# Mutating a nanobody against a histidine kinase domain

A glutamate, able to form both hydrogen bonds and salt bridges, sits amid leucines and alanines near the middle of a helical binding site. The target is a protein from unclassified Acidobacteriota that contains a signal transduction histidine kinase dimerisation/phosphoacceptor domain. The binder is a nanobody.

Target sequence: MAPEAGSRPPQAPPDLGPDLSQAFHRLNNQLGVILANAELLEARLSDDTQRARAGLVVSGALDAISAVQELRRLIVISVPPAR

Starting nanobody: QVQLVESGGGSVQAGGSLRLSCAASGRLSRIYMWAWFRQAPGKERENVAVILRRRGGTYYAESVKGRFTISRDNAKNTVYLQMNSLKPEDTAVYYCAAADPYSDGNTLEELIDYWGQGTQVTVSS

A model of the two together, with the target as the first chain:
């Protein structure tokens, strides 16, 4: 939907075009690499303390992935979709 | 030591669904990460989805989130990729992949120790 002239919102939210989409893509990819390496590290550690620390990194990466997905959803809702 | 065999590929109209299967055999106790990758003609191979053993955590490439689901059936030693709302851009050879705990790398592909031979998925408009 194209905004009407003279009735457009004062300041449009951040651009969700190709640049923002690309940024989410890159962020998601890096979190995937972090997640995978942390899981494999946790699996090979024998020390309980070190393994527990790696597990916290795994959980944190999973939470970050979810948070990024939620952030994308919230931004999409706040910007009028193209038809 | 680990063999991965994909099945379930084929041709489907855009908007359709397919389910890929990956049967694993051999020394599976060492496998902590399973993944699907794909390679479209003239493009580099890219990760599609990952499933982790210990917590069942999943990761998806941005281009397939909400449309594809990776899952495991431990009793059958099989990993699945359910692909919904397929687009012509999803046309590719799909590879099952797996990694043991001693892998490391800067990319998801660099972590992979075992590859299947691939199964073709073709999505026509």
């Amino acid at each position: 939907m194209a905004p009407e002239a003279g009735s457009r919102p004062p300041q449009a939210p951040p651009d969700l075009g190709p640049d923002l989409s690309q940024a989410f893509h890159r962020l998601n990819n890096q979190l995937g690499v972090i997640l995978a390496n942390a899981e494999l590290l946790e699996a090979r550690l024998s020390d309980d303390t070190q393994r527990a620390r790696a597990g916290l990194v795994v959980s944190g990466a999973l939470d970050a992935i979810s948070a990024v997905q939620e952030l994308r959803r919230l931004i999409v809702i706040s910007v009028p979709p193209a038809r | 030591q680990v063999q991965l065999v994909e099945s379930g590929g084929g041709s489907v109209q855009a908007g359709g669904s397919l389910r890929l299967s990956c049967a694993a055999s051999g020394r599976l106790s060492r496998i902590y990460m399973w993944a699907w990758f794909r390679q479209a003609p003239g493009k580099e191979r890219e990760n599609v989805a990952v499933i982790l053993r210990r917590r069942g955590g999943t990761y998806y490439a941005e281009s397939v989130k909400g449309r594809f689901t990776i899952s495991r059936d431990n009793a059958k030693n099989t990993v699945y990729l359910q692909m919904n709302s397929l687009k012509p851009e999803d046309t590719a050879v799909y590879y099952c992949a797996a990694a043991d705990p001693y892998s490391d790398g800067n990319t998801l592909e660099e972590l992979i120790d075992y590859w299947g031979q691939g199964t073709q998925v073709t999505v026509s408009s």

All structures and binding effects here are computed, not measured, and may be mistaken. Residues are numbered sequentially along each chain, not by an antibody scheme. Each trial mutates the current lead, meaning the best design so far.

## L52Y

Is L52Y predicted to gain affinity? No, predicted affinity falls sharply. The binder's Leu52, in CDR2, rests against the target's Leu35 and Glu39. With tyrosine there, no reliable complex emerges. One possibility is that this partly hydrophobic spot cannot accommodate the hydroxyl at the ring's tip.

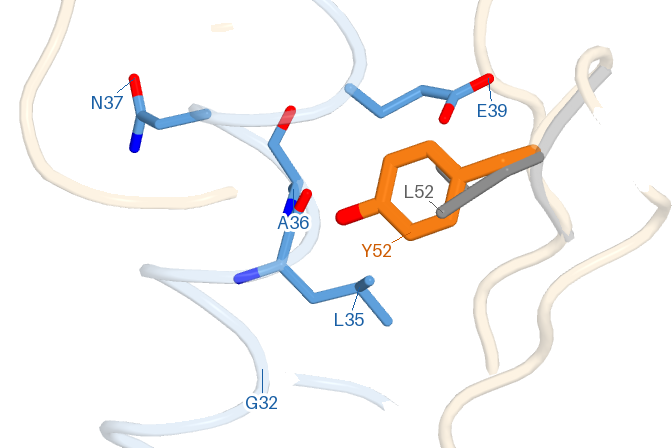
L52Y laid onto the earlier pose near target Leu35, Ala36 and Glu39, with the old side chain gray, the new one orange and target residues blue. Here and below, any dashes link polar atoms that lie close in one sampled model; the description keeps to bonds found in a majority of the models.

## Y59K, D100Q and P101R

How should this variant rank against the current lead? Far below it in predicted binding. The binder's Tyr59 hydrogen-bonds to target Asn28 and Asn29. In CDR3, Asp100 grazes target Leu40, and Pro101 lies against target Ala43 and Arg44. The variant has no dependable pose. Placing arginine beside Arg44 may be unfavorable, but no mutation is isolated.

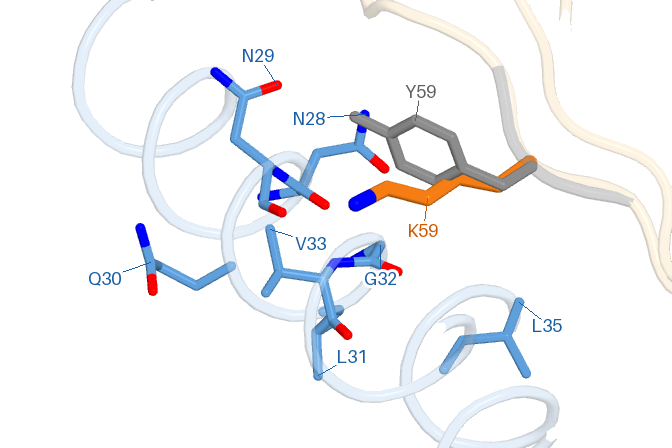
Y59K overlaid on the earlier pose, near target Asn28, Asn29 and Gly32.

## R54K, P101V and G105Q

Is this variant predicted to bind more strongly? No, it appears to bind much more weakly. The binder's Arg54 forms a salt bridge with target Glu42, and the Gly105 backbone hydrogen-bonds to target Asn37. Lysine keeps the charge, while replacing proline and glycine could reshape CDR3. Without a trustworthy pose, the cause stays open.

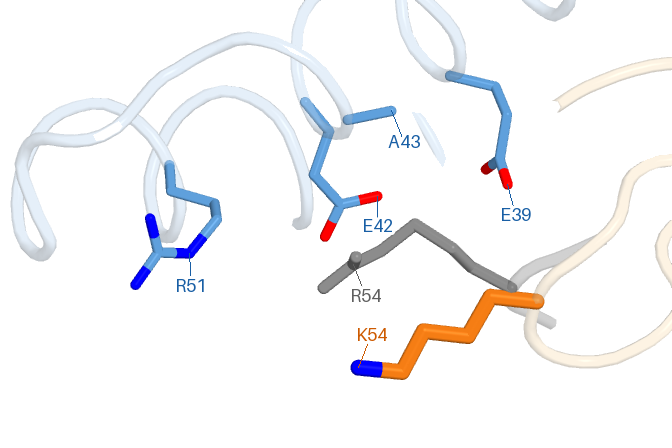
R54K overlaid on the earlier pose, near target Glu39, Glu42 and Arg51.

## G57N

Would dropping G57N from the panel mean missing a better binder? Yes, it is predicted to bind better, and it becomes the current lead. Gly57, in CDR2, only brushes target Leu62. Asparagine settles against that leucine and hydrogen-bonds to target Glu39. Its small amide plausibly fills spare room while giving the carboxylate a partner. The gain comes despite lost hydrogen bonds from binder Arg54 to Glu39 and from binder Tyr59 to target Asn29.

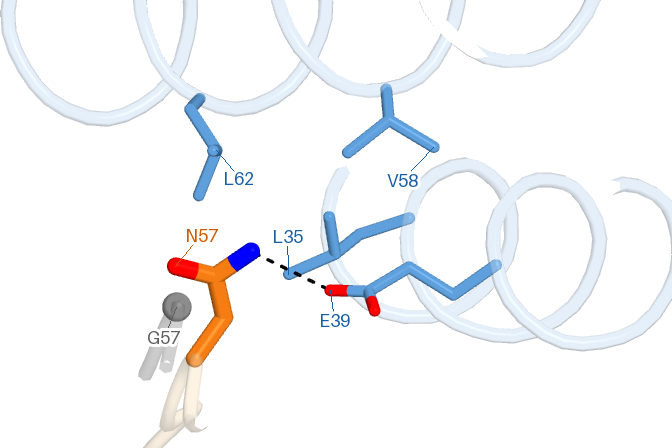
G57N with target Leu35, Glu39, Val58 and Leu62.

## Y102L, G105K and L108F

Suppose someone calls this variant a better binder. Should you agree? No, its predicted binding is far worse. In CDR3, Tyr102 leans on target Arg44, Gly105 bonds to target Asn37, and Leu108 touches target Val33. The variant cannot be placed with confidence, and the loss cannot be assigned to any one mutation.

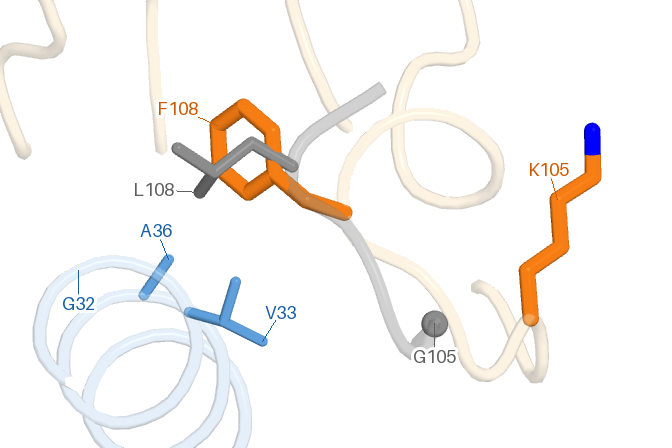
L108F and G105K overlaid on the earlier pose, near target Gly32, Val33 and Ala36.

## L28T, R30E and L108W

Do these mutations raise predicted affinity? Yes, and all three enter the current lead. Binder positions 28 and 30, in CDR1, make no lasting target contact before or after. Where Leu108 touched target Val33, tryptophan also covers Gly32 and Ala36 and hydrogen-bonds to Asn29. Those small target residues leave room for a broad ring, and the indole NH is a hydrogen-bond donor. Binder Tyr59 and Tyr60 meanwhile lose bonds to target Asn28. Tryptophan is the likeliest source of the gain, though it is not tested alone.

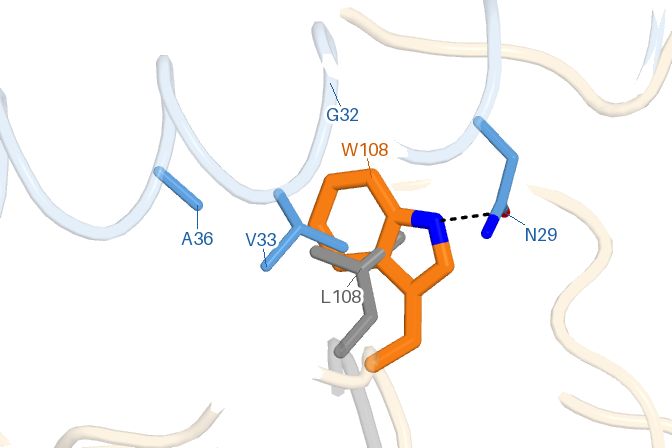
L108W with target Asn29, Gly32, Val33 and Ala36.

## N106L

Where should N106L rank against the current lead? About level in predicted binding, so it is not kept. The binder's Asn106 skims target Gln30 and Val33, and leucine only skims Val33. This CDR3 position seems too peripheral for a hydrophobic side chain to add much.

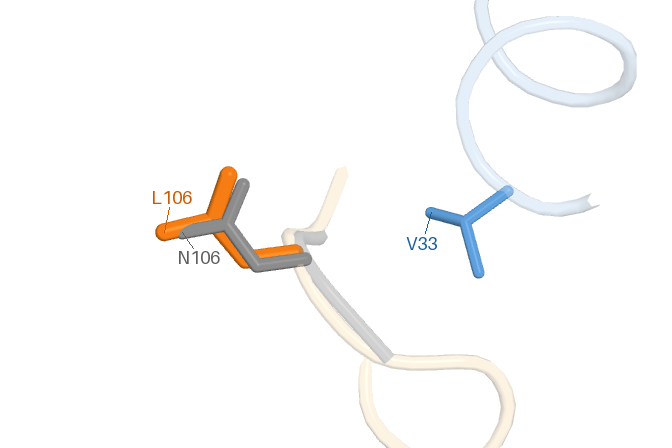
N106L beside target Val33.

## R54K, T107V and L111T

Is tighter binding predicted for this variant? No, it looks far weaker. The binder's Thr107 and Leu111 touch the target only lightly, whereas Arg54 pairs with target Glu42. No credible pose is found. R54K has now featured in two large losses, hinting that lysine cannot match arginine's reach, but other mutations accompany it both times.

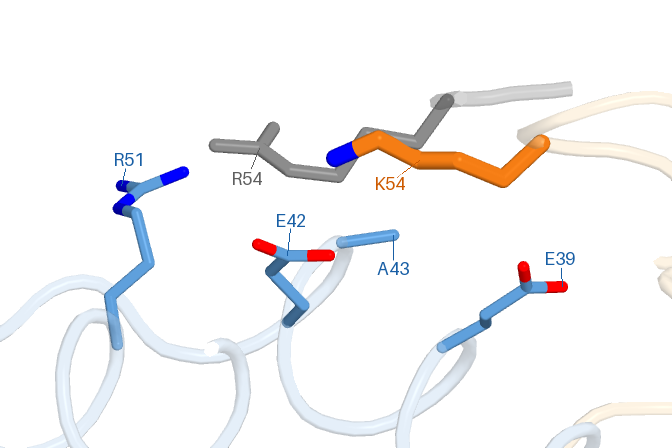
R54K with target Glu39, Glu42, Ala43 and Arg51.

## P101L

Would leaving out P101L cost us a better binder? No, predicted binding declines. Leucine meets target Ala43 and Arg44 just as the binder's proline does, while in CDR2, Leu52 loses contact with target Glu39 and Arg55 gains a salt bridge to it. The local contacts do not explain the decline. Proline's rigid ring may help hold CDR3 in shape.

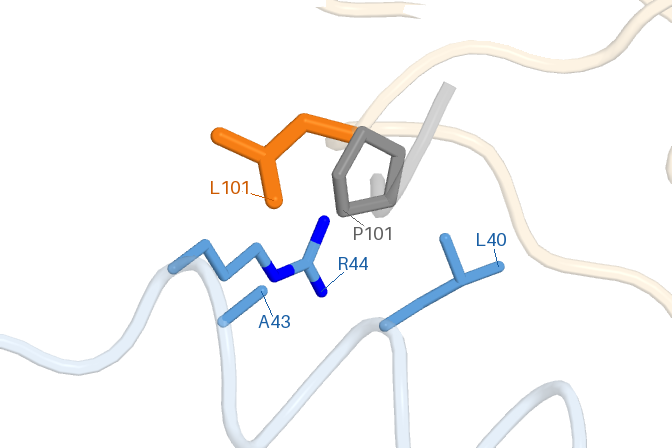
P101L near target Leu40, Ala43 and Arg44, with the old binder laid onto the new pose.

## Y59L, P101V and S103D

This variant binds better than the current lead: agree or disagree? Disagree, as it is predicted to be far worse. Leucine cannot make the side-chain hydrogen bond from binder Tyr59 to target Asn29, and valine removes the Pro101 ring. Aspartate adds charge where Ser103 grazes target Asn37 and Leu40. Any of these could contribute, and the pose is too uncertain to say more.

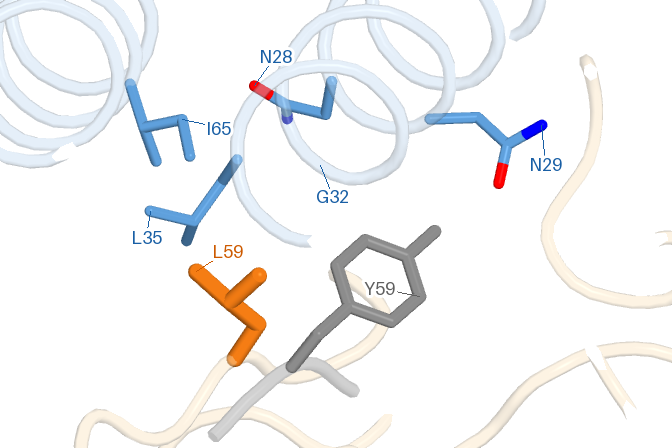
Y59L with target Asn28, Asn29, Gly32 and Leu35.

## N57I, S103T and G105E

Is a gain in affinity expected from this set? No, a large loss is expected. Isoleucine lacks the amide that links binder Asn57 to target Glu39. Threonine adds a branch at the lightly engaged Ser103, and glutamate adds bulk and charge where Gly105 meets target Asn37. No convincing complex remains to show which matters most.

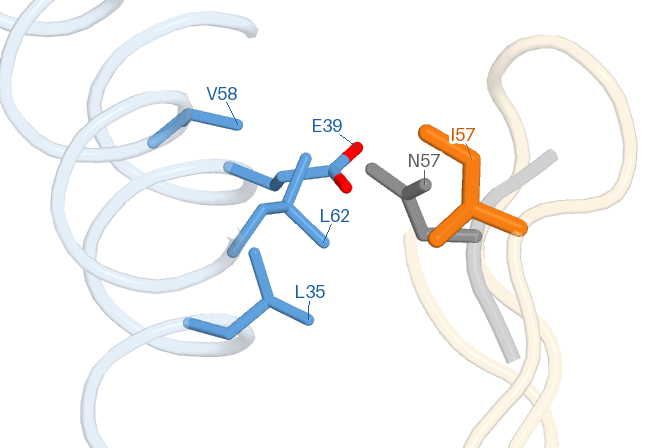
N57I overlaid on the earlier pose, near target Glu39, Val58 and Leu62.

## N57V, S103H and N106L

How does this variant compare with the current lead? It ranks far lower in predicted binding. Again no reliable pose emerges. N106L alone made little difference, so suspicion falls on binder Val57, whose side chain cannot hydrogen-bond to target Glu39, or on the bulkier His103 near target Asn37 and Leu40.

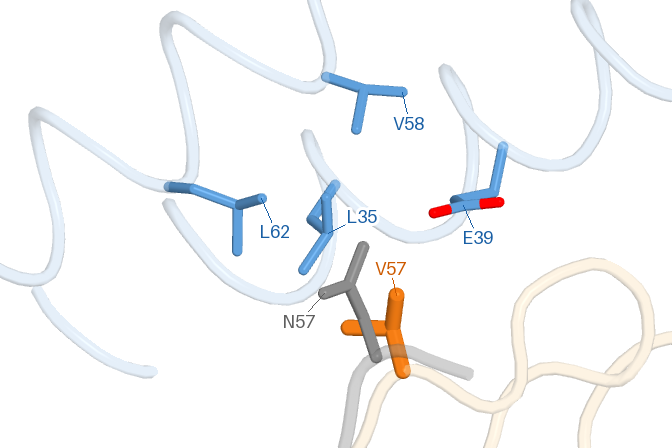
N57V with target Leu35, Glu39, Val58 and Leu62.

## P101M

Is P101M predicted to strengthen binding? No, it appears to weaken it greatly. Methionine still reaches target Arg44 but loses Ala43, as does the binder's Arg54. Together with P101L, this suggests that the position needs proline's compact, constrained shape more than hydrophobic bulk.

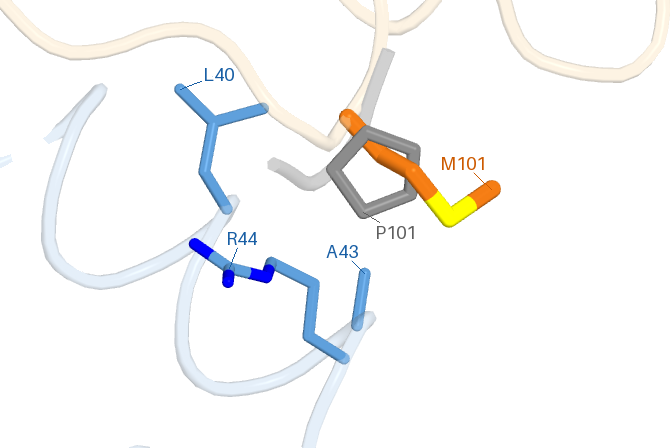
P101M with target Leu40, Ala43 and Arg44.

## M33L, Y59N and D100Y

Would setting this variant aside mean overlooking a better binder? No, it is predicted to bind about the same, and the current lead stands. Binder Leu33 remains marginal, like the methionine before it, and Tyr100 makes no steady contact. Binder Asn59 gives up tyrosine's contacts with target Asn29 and Gly32 but hydrogen-bonds to the side chain and backbone of Asn28. Another neutral polar residue may therefore serve here, although the mutations could be offsetting one another.

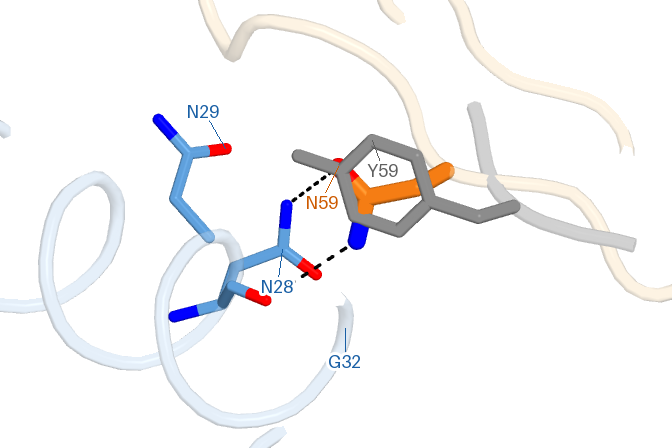
Y59N with target Asn28, Asn29 and Gly32.

## L52F

Would you agree that L52F makes a better binder? Yes, the prediction favors it, and it joins the current lead. Phenylalanine touches the same target residues as leucine, Leu35, Ala36 and Glu39, presumably filling the space more fully. Binder Tyr59 regains hydrogen bonding to target Asn28, while Arg55 loses contact with Glu39. The contrast with L52Y points to the hydroxyl as the problem there, though that trial used an earlier design.

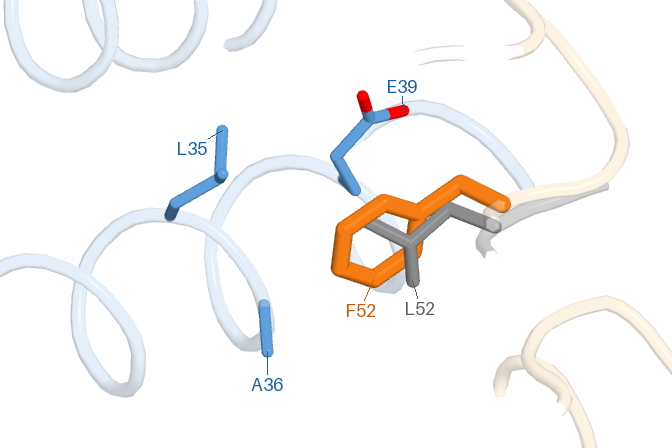
L52F with target Leu35, Ala36 and Glu39.

## G105R

Does G105R improve predicted affinity? No, it reduces it severely. The backbone hydrogen bond to target Asn37 survives, but the arginine side chain finds no partner. Binder Pro101 loses target Ala43, Tyr102 loses its backbone bond to target Arg44, and Met33 loses target Leu40. Glycine probably permits a CDR3 conformation that larger residues disturb, consistent with every earlier variant at this position.

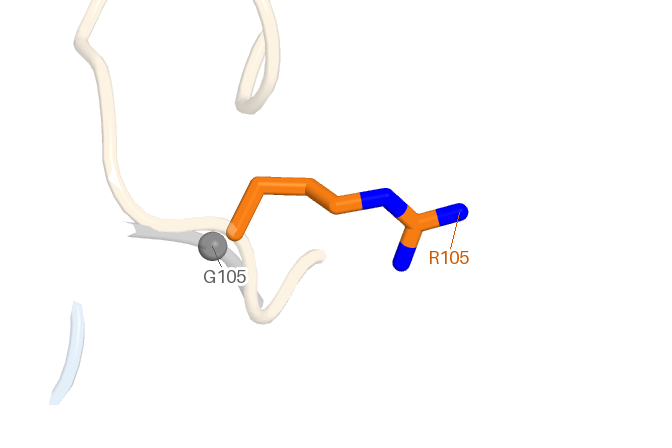
G105R, with no target residue close enough to be drawn.

## R55Y, Y59D and Y102N

Where does this variant stand against the current lead? Far beneath it in predicted binding. It removes the salt bridge from binder Arg55 to target Glu42, along with the tyrosine rings at 59 and 102 that lie against target Asn28 and Arg44. The resulting pose is unreliable, and these effects cannot be separated.

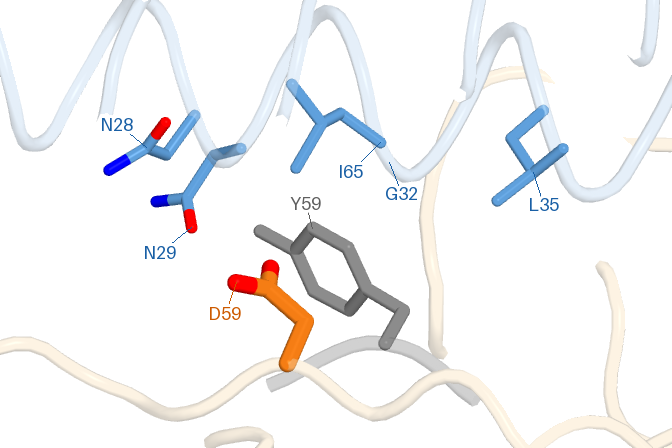
Y59D with target Asn28, Asn29, Gly32 and Leu35.

## N57F

Is stronger binding expected from N57F? No, it appears far weaker. The binder's phenylalanine touches target Glu39, Val58 and Leu62 but forfeits the hydrogen bond to Glu39. Binder Arg55 gains a salt bridge to Glu39 yet loses Val58, and Lys65 and Tyr102 lose hydrogen bonds to the target. Extra hydrophobic contact apparently cannot replace a small polar partner for the glutamate.

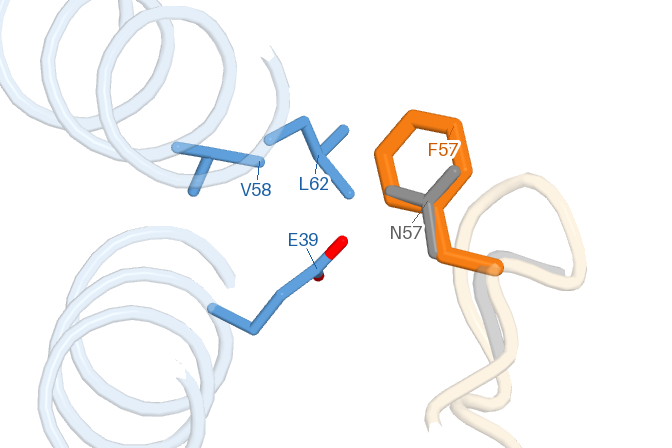
N57F with target Glu39, Val58 and Leu62.

## The final design

The best design carries L28T, R30E, L52F, G57N and L108W. It has a confidently modelled interface and is predicted to bind far better than the starting nanobody.

Final sequence: QVQLVESGGGSVQAGGSLRLSCAASGRTSEIYMWAWFRQAPGKERENVAVIFRRRGNTYYAESVKGRFTISRDNAKNTVYLQMNSLKPEDTAVYYCAAADPYSDGNTWEELIDYWGQGTQVTVSS

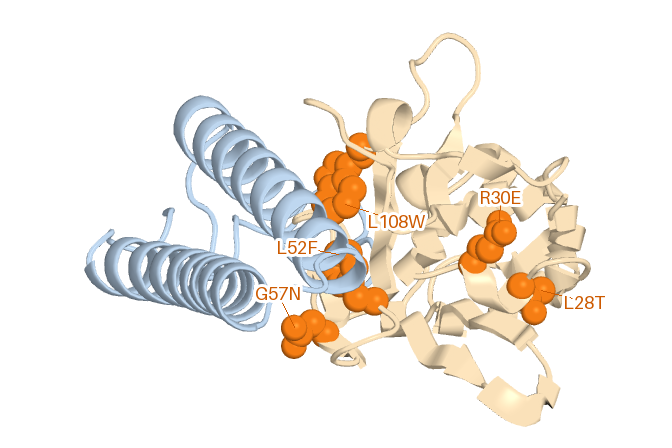
The final complex, with the target pale blue, the binder pale orange and side chains that differ from the start as orange spheres.

## What this target wants

In CDR2, the predictions favor a hydroxyl-free aromatic ring at binder position 52, against target Leu35 and Ala36, and a small amide at 57, bonded to target Glu39. Binder Arg54 and Arg55 pair with target Glu42, and a neutral hydrogen-bonding side chain at 59 meets target Asn28. Support for these last three is less direct, since none is mutated alone.

In CDR3, the predictions favor proline at 101 against target Ala43 and Arg44, and glycine at 105 beside target Asn37. Binder Tyr102 also holds Arg44, and Trp108 covers the small target residues from Gly32 to Ala36, though neither role is isolated.

They disfavor tyrosine at binder position 52, hydrophobic replacements at 57, leucine or methionine at 101, and long side chains at 105.